Designing a minibinder for bleomycin resistance protein

The target is bleomycin resistance protein: MIHAAEDPALVPELLVTDTAKSIEFWCGLCGFRINYQRAHEGFAYISRGTAHVMLDQRGVGRDWITAPLERPFGRGINLQVTVPNLEPIIVSLREAGYPLFMAPETKWYRVSDVEEAGVQQFLVADPDGYLVRFQAPIDRRPFTGDVHAT

The starting minibinder: SIEVVASSMDEEAVLKALKEAVKALKEGKIPLITVNAPREERIKFFSEHAYMLFEYLLKNGFESQSMQITRNEDGSRTYYIRFFNGKELIIKVV

Here is the predicted structure of the unmutated complex.
């Protein structure tokens, strides 16, 4: 059981232009919940499973900004969030008319000399451009290819 | 629990229902606000009303702590809000 004092050691804090719109995306469409918030300050700590994120409205309080922020925010980062299956999130985004950044794909990668593990994943940008990569395990299959590098 | 109905997503209708919900909260009850909305507008409820909603609640002694949103099978959405004082508010957008 995880308490606030036992939160993950790394929790990204995203500066956002409108925390209510961010909550609509992360919580309303992507199944996160607000663990606690300071709504009058535009701050929310959200989670889904073991994925924890802070949302903080820019221009309120202290802004730790390394350069002027322009959309899309978070350039060069994607946040991988592992979920049991993608379908509830995909359906939610589709019903809201919310576009994906990258359509669902299946990737296979070797986990041993004899086995590959499969994942399905897609990418979606939040309202400010922060990329989220939702990934779900699907299956395992035999690896029968050549194990020798060229 | 006490059910209160907002006939539309208009700010005036939502605020009127919220005022009744605050009365119920002060009486130690768990209010359920039902908001009538066209299907395509339900997703906008939170982003359109959150600041008014939480500001009014805070001014009346109900600081929001946590929230969970459930998308129901019939397309409605339910917002479960808990306050730091342990009270609860439920909003269902149908």
């Amino acid at each position: 059981m995880i308490h606030a004092a036992e939160d993950p050691a790394l929790v990204p804090e995203l500066l956002v232009t409108d925390t209510a719109k961010s909550i609509e995306f992360w919580c309303g469409l992507c199944g996160f919940r607000i663990n606690y918030q300071r709504a009058h300050e535009g701050f929310a700590y959200i989670s889904r499973g073991t994925a924890h994120v802070m949302l903080d409205q820019r221009g309120v309080g202290r802004d730790w900004i390394t350069a002027p922020l322009e959309r899309p925010f978070g350039r060069g980062i994607n946040l991988q969030v592992t979920v049991p299956n993608l379908e509830p999130i995909i359906v939610s985004l589709r019903e809201a008319g919310y576009p994906l950044f990258m359509a669902p794909e299946t990737k296979w990668y070797r986990v041993s000399d004899v086995e590959e593990a499969g994942v399905q994943q897609f990418l979606v940008a939040d309202p400010d451009g922060y990329l989220v990569r939702f990934q779900a395990p699907i299956d395992r299959r035999p690896f029968t290819g050549d194990v020798h590098a060229t | 629990s006490i059910e209160v109905v907002a006939s539309s997503m208009d700010e005036e209708a939502v605020l009127k229902a919220l005022k009744e919900a605050v009365k119920a909260l002060k009486e130690g009850k768990i209010p359920l606000i039902t908001v009538n909305a066209p299907r395509e507008e339900r997703i906008k409820f939170f982003s359109e009303h959150a600041y008014m909603l939480f500001e009014y609640l805070l001014k009346n002694g109900f600081e929001s702590q946590s929230m969970q949103i459930t998308r129901n099978e019939d397309g409605s959405r339910t917002y479960y809000i808990r306050f730091f004082n342990g009270k609860e508010l439920i909003i269902k957008v149908v």

All structures and binding outcomes here are computed, not measured.

Q: Is the F46→L, R71→W, Y79→W variant predicted to improve on the starting design?

A: No, it is a large step backward, with no reliable pose. In the binder, F46 (helix 2) rests against target A20 and I23, R71 (strand 3) forms a salt bridge with target E95, and Y79 (strand 4) grazes target E24. Tryptophan cannot supply that salt bridge, which may contribute. The starting design remains the current lead, until a variant beats it.

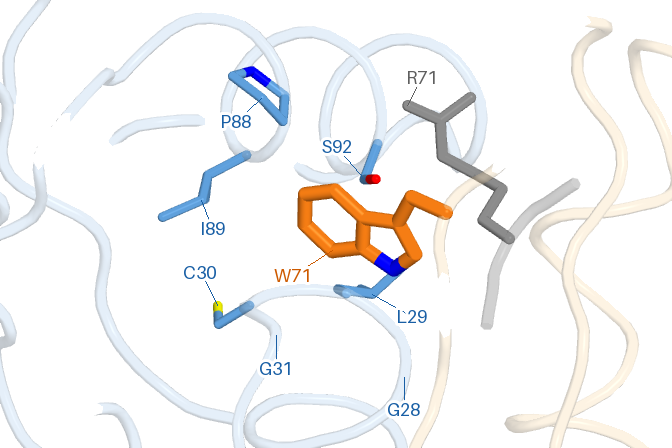
R71→W near target P88 and S92, with the old side chain gray, the new one orange and target residues blue. Only one of the repeated predictions is pictured each time, with dashes for its possible hydrogen bonds; the text goes by what most predictions agree on, which may be fewer bonds.

Q: True or false: Y51→W, E63→S and F84→R leave predicted binding about equal to the current lead's?

A: False; it is far worse, and placement becomes uncertain. Y51, on helix 2, hydrogen-bonds to target D18, Q57 and the T19 and A20 backbone. Tryptophan is bulkier and lacks its hydroxyl, a plausible cost. Loop residues E63 and F84 only brush the target.

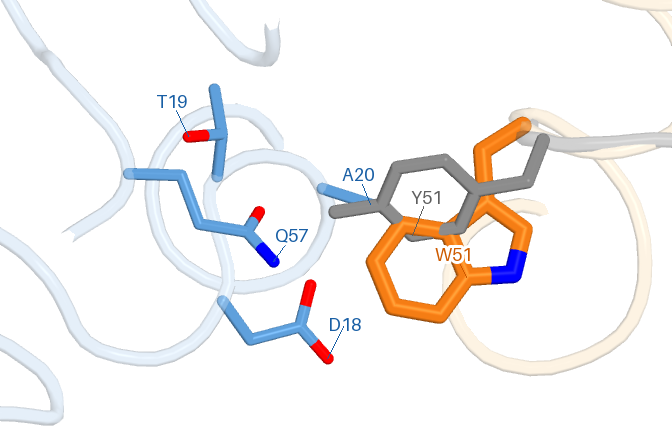
Y51→W, overlaid on the earlier pose, near target D18, A20 and Q57.

Q: Do S47→A and Y79→Q help or hurt?

A: They hurt predicted binding badly, leaving no dependable pose. S47, on helix 2, touches target K21, while Y79 hardly reaches the target. These contacts explain little; the smaller Q79 might support the binder's fold less well.

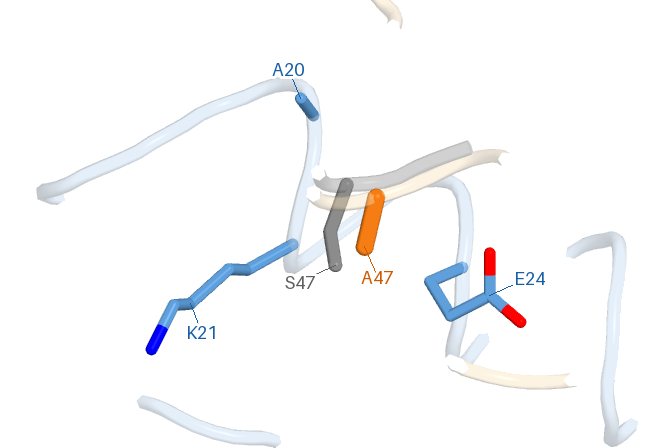
S47→A, overlaid on the earlier pose, near target K21 and E24.

Q: Are K44→H and Q65→I predicted to improve on the current lead?

A: No, the variant is far worse and cannot be placed reliably. K44, on helix 2, has no lasting target contact. Q65, on strand 3, pairs backbone to backbone with target Q37. Isoleucine could do likewise, so the cause is unclear.

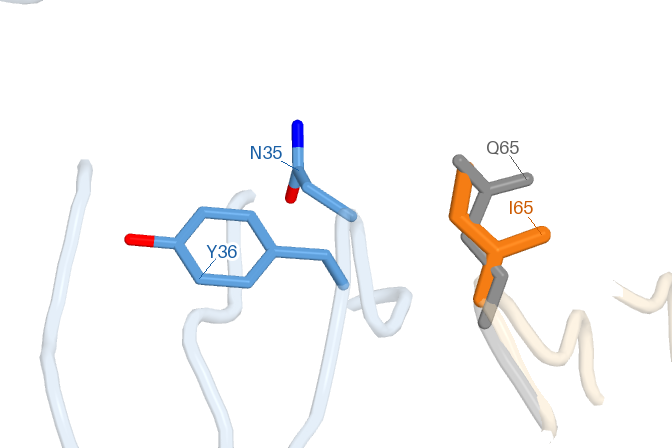
Q65→I, overlaid on the earlier pose, near target N35 and Y36.

Q: True or false: with K44→L, F46→K and Y51→A, modelled binding stays about equal?

A: False; it is far worse, with no settled pose. Lysine brings charge to the nonpolar target patch of A20 and I23, and alanine removes Y51's hydrogen-bonding side chain. Either could be costly.

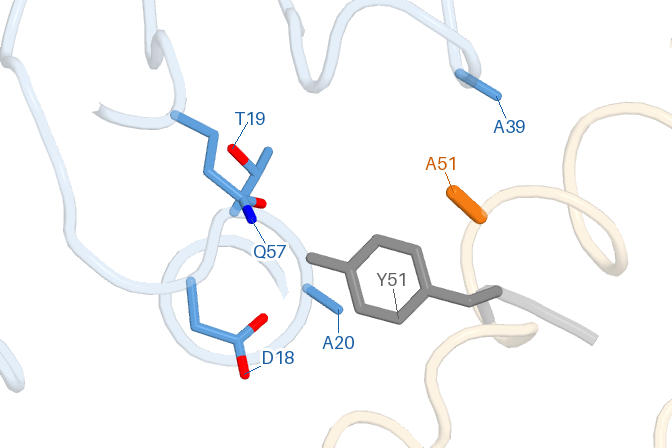
Y51→A near target D18, A20 and Q57.

Q: Do F54→N, Q65→N and M67→L help or hurt?

A: They hurt greatly in the prediction. On helix 2, F54 covers target Q37 and A39, but the smaller asparagine reaches only A39. On strand 3, N65 and L67 retain backbone pairing with target Q37 and I34. Binder S64 loses its hydrogen bond to Q37, while F46 gains a backbone bond to target E24. Reduced contact around Q37 may explain the decline.

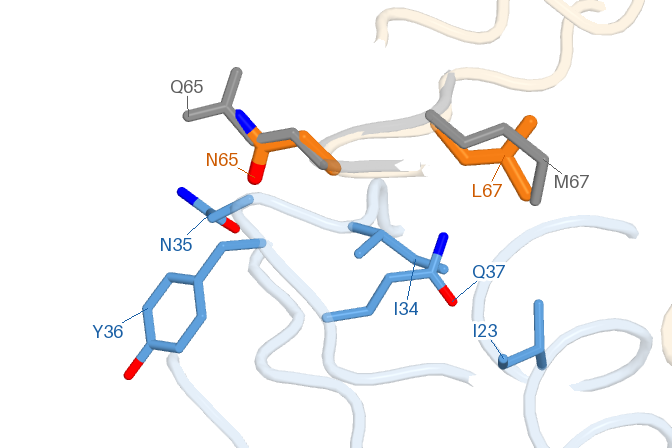
Q65→N and M67→L beside target I34, Y36 and Q37.

Q: Are S64→D and I69→L a predicted improvement?

A: No, a large step backward, without a trustworthy pose. Loop residue S64 hydrogen-bonds to target Q37, and I69, on strand 3, fits against target C27 and G28. Added charge or altered branching could disturb these fits.

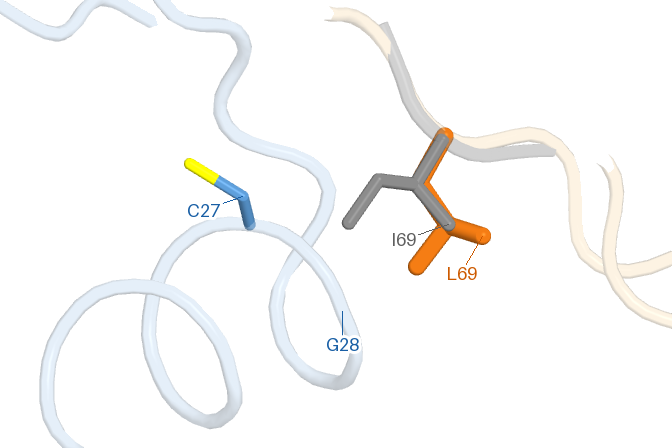
I69→L, overlaid on the earlier pose, near target C27 and G28.

Q: True or false: the F54→Y, Q65→K variant and the current lead are predicted to bind about equally?

A: False; the variant does better and becomes the current lead. Y54 still covers target Q37 and A39 and adds a hydrogen bond to Q37, as its hydroxyl allows. K65 keeps the backbone pairing and now lies against target Y36. Binder S47 gains hydrogen bonds to target E24. The gains apparently outweigh losing binder L58's contact with target H40, S64's bond to Q37 and R77's salt bridge with E24.

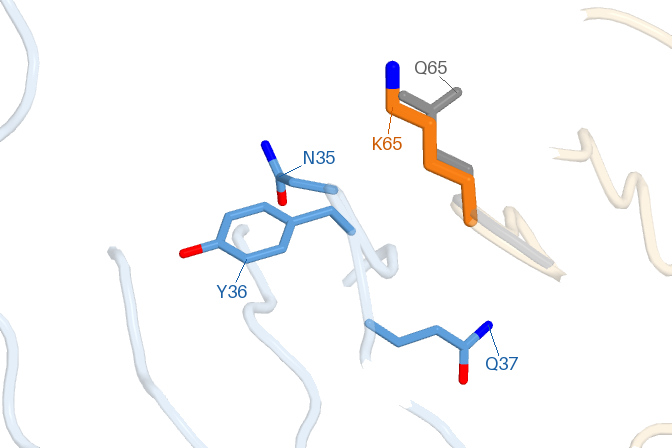
Q65→K beside target N35, Y36 and Q37.

Q: Do F46→M, Y54→N and S66→W help or hurt?

A: They hurt severely in the model, and no clear pose emerges. Helix 2 loses the aromatic rings facing target A20, I23, Q37 and A39. S66, on strand 3, only skims the target's strand, where tryptophan may be too bulky.

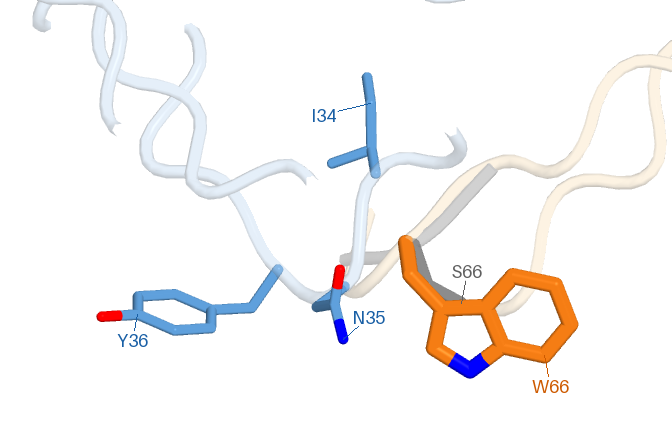
S66→W, overlaid on the earlier pose, near target I34, N35 and Y36.

Q: Are I43→Y, E63→D and K65→Q predicted to improve on the current lead?

A: No, the result is roughly equal, so the lead stays. On helix 2, Y43 keeps isoleucine's contacts with target E24 and L29 and extends to A96. The shorter D63 loses a faint touch on target H40. Q65 retains lysine's contacts with target Y36 and Q37, suggesting that they need no positive charge.

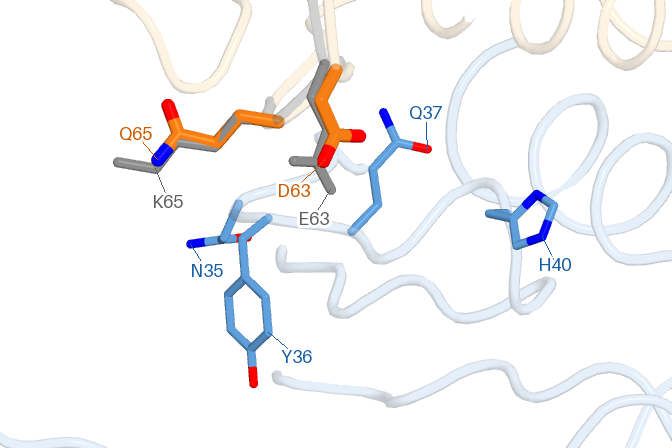
K65→Q and E63→D near target Y36, Q37 and H40.

Q: True or false: M67→L and Q68→W leave expected binding about equal?

A: False; it is worse. L67 keeps methionine's backbone pairing and side-chain contact with target I34. Next along strand 3, Q68 lies against target R33, which tryptophan scarcely meets. Binder I43 also loses contact with target E24. A looser fit may be responsible.

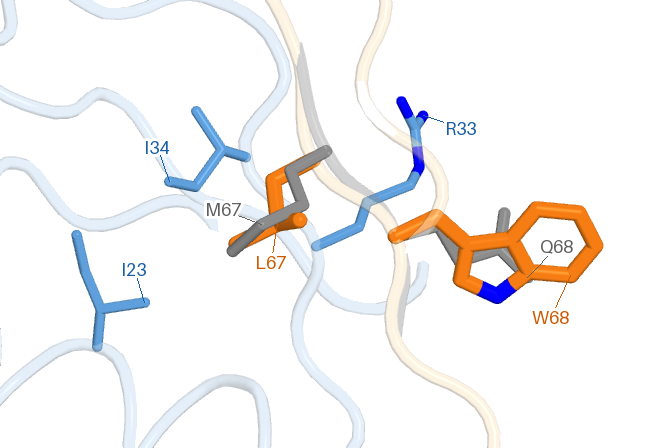
M67→L and Q68→W near target I23, R33 and I34.

Q: Do S47→D and S66→H help or hurt?

A: They hurt predicted binding badly, and the pose is uncertain. S47 now nestles against target A20 and K21 and hydrogen-bonds to E24. Aspartate would probably repel that glutamate, though histidine may also crowd the target's strand.

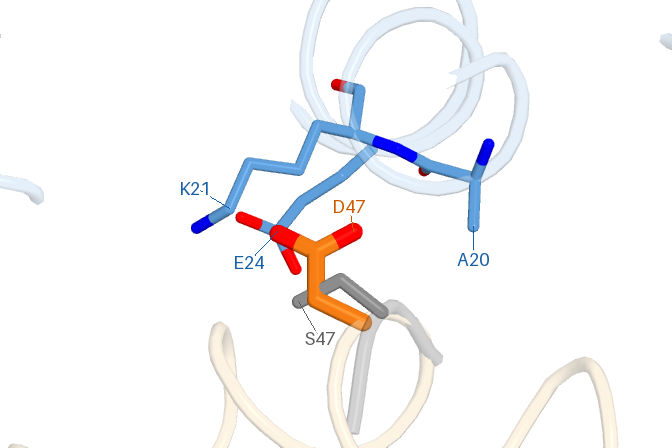
S47→D, overlaid on the earlier pose, near target A20, K21 and E24.

Q: Are A50→E and I69→V a predicted improvement?

A: No, a large step backward, with no reliable placement. A50, on helix 2, just reaches target A20, and glutamate may fit poorly there, near the acidic target D18. Valine shortens the side chain facing target C27 and G28.

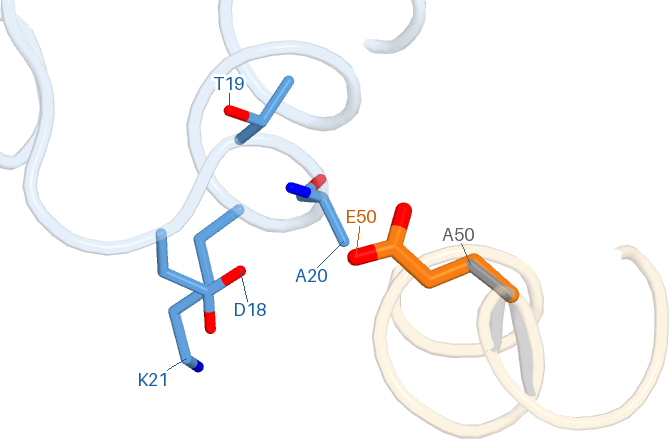
A50→E, overlaid on the earlier pose, near target D18, A20 and K21.

Q: True or false: with D10→K, I43→Y and F84→Y, modelled binding about equals the current lead's?

A: False; it is better, and this variant becomes the current lead. Y43 again reaches target A96 as well as E24 and L29. F84 only grazes target Q37, whereas tyrosine hydrogen-bonds to its backbone. Loop position 10 has no lasting contact either way. Since I43→Y brought no net gain with other partners, Y84 is a plausible contributor, though untested alone.

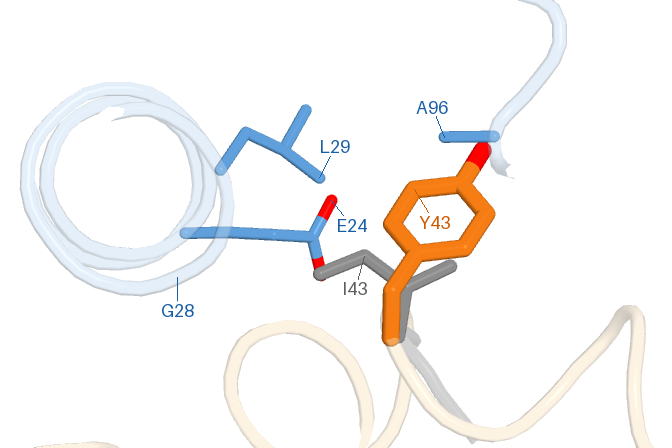
I43→Y near target E24, L29 and A96.

Q: Do Y43→R, K65→S and S66→N help or hurt?

A: They hurt greatly in the prediction, leaving the pose unresolved. Arginine could attract target E24 but seems ill suited to nonpolar L29 and A96. Serine is probably too short to lie along target Y36, and N66's role is unclear.

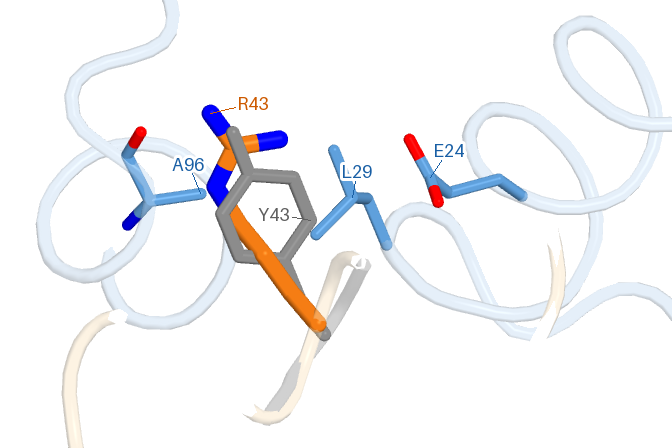
Y43→R, overlaid on the earlier pose, near target E24, L29 and A96.

Q: Are R71→N and R77→N predicted to improve on the current lead?

A: No, the variant is far worse and sits differently. Binder R71 had bonded to target P88's backbone, touched S92 and paired with E95; N71 instead bonds to the backbone of the target's own R71. On strand 4, position 77 loses its bond to target G28's backbone. Arginine's reach and charge may help fix the pose.

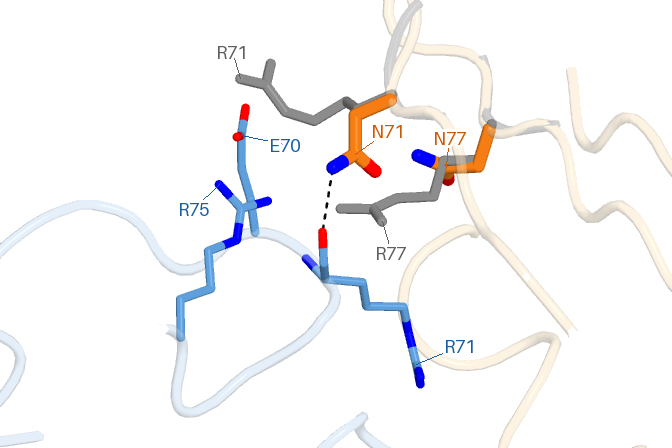
R71→N and R77→N, with the old binder overlaid on the new pose, near target E70, R71 and R75.

Q: True or false: Y54→L, S66→I and M67→V leave predicted binding about equal?

A: False; it is far worse, with no convincing pose. Leucine cannot make Y54's hydrogen bond to target Q37, and valine offers target I34 less reach than methionine. I66 adds bulk beside the target's strand. Any of these could contribute.

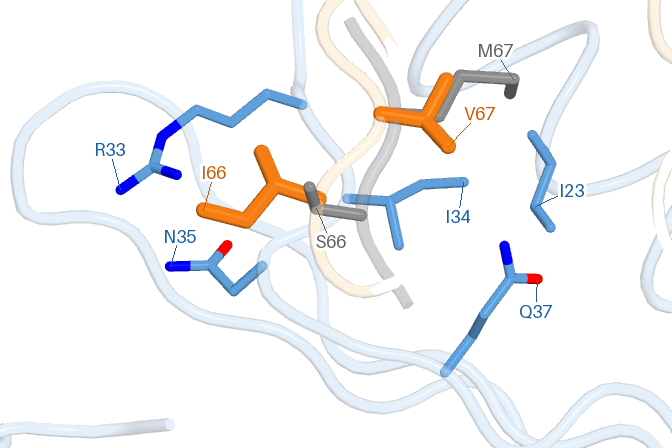
M67→V and S66→I near target I34, N35 and Q37.

Q: Do Y54→F and M67→F help or hurt?

A: They hurt predicted binding badly. F54 still covers target Q37 and A39 but loses the hydrogen bond, although binder S64 regains one to Q37. F67 keeps the contacts with target I34, while binder R71 slips off target S92. The missing hydroxyl or the rigid ring at 67 could be responsible.

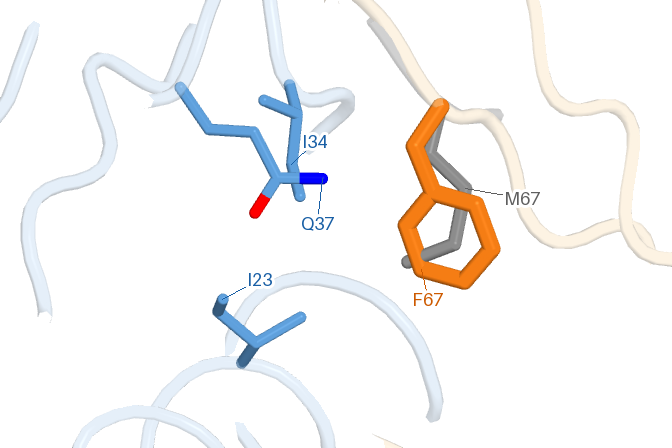
M67→F near target I23, I34 and Q37.

The best design carries D10→K, I43→Y, F54→Y, Q65→K and F84→Y, and is predicted to bind far better than the start, with a confidently modelled interface.

Its sequence is: SIEVVASSMKEEAVLKALKEAVKALKEGKIPLITVNAPREERYKFFSEHAYMLYEYLLKNGFESKSMQITRNEDGSRTYYIRFYNGKELIIKVV

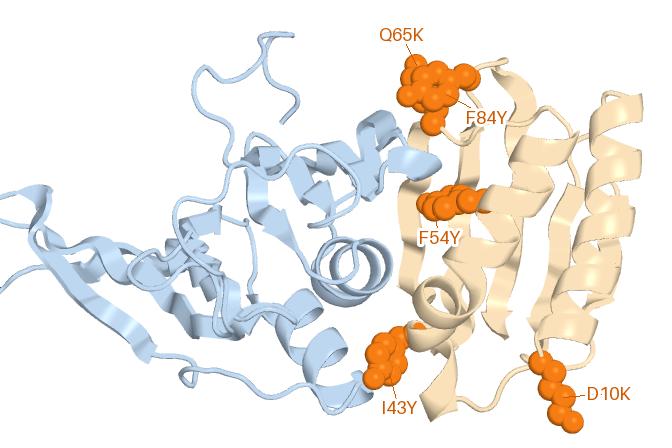
The final complex, with the target pale blue, the binder pale orange and substituted side chains as orange spheres.

The predictions favor a binder whose strand 3 pairs with the target's strand: long lysine or glutamine at 65 beside target Y36, methionine at 67 against I34, and glutamine at 68 against R33. They favor tyrosines at 54 and 84 bonding to target Q37. Against the target's helices, they favor tyrosine or isoleucine at 43, phenylalanine at 46, a small hydroxyl-bearing serine at 47, isoleucine at 69, and arginines at 71 and 77.

Variants fare poorly in the predictions when they put acids at 47 or 50, enlarge S66, shrink 54, shorten the arginines, or replace M67 or Y51, although Y51 is not among the final interface contacts. Every step combines substitutions, so these preferences remain inferences.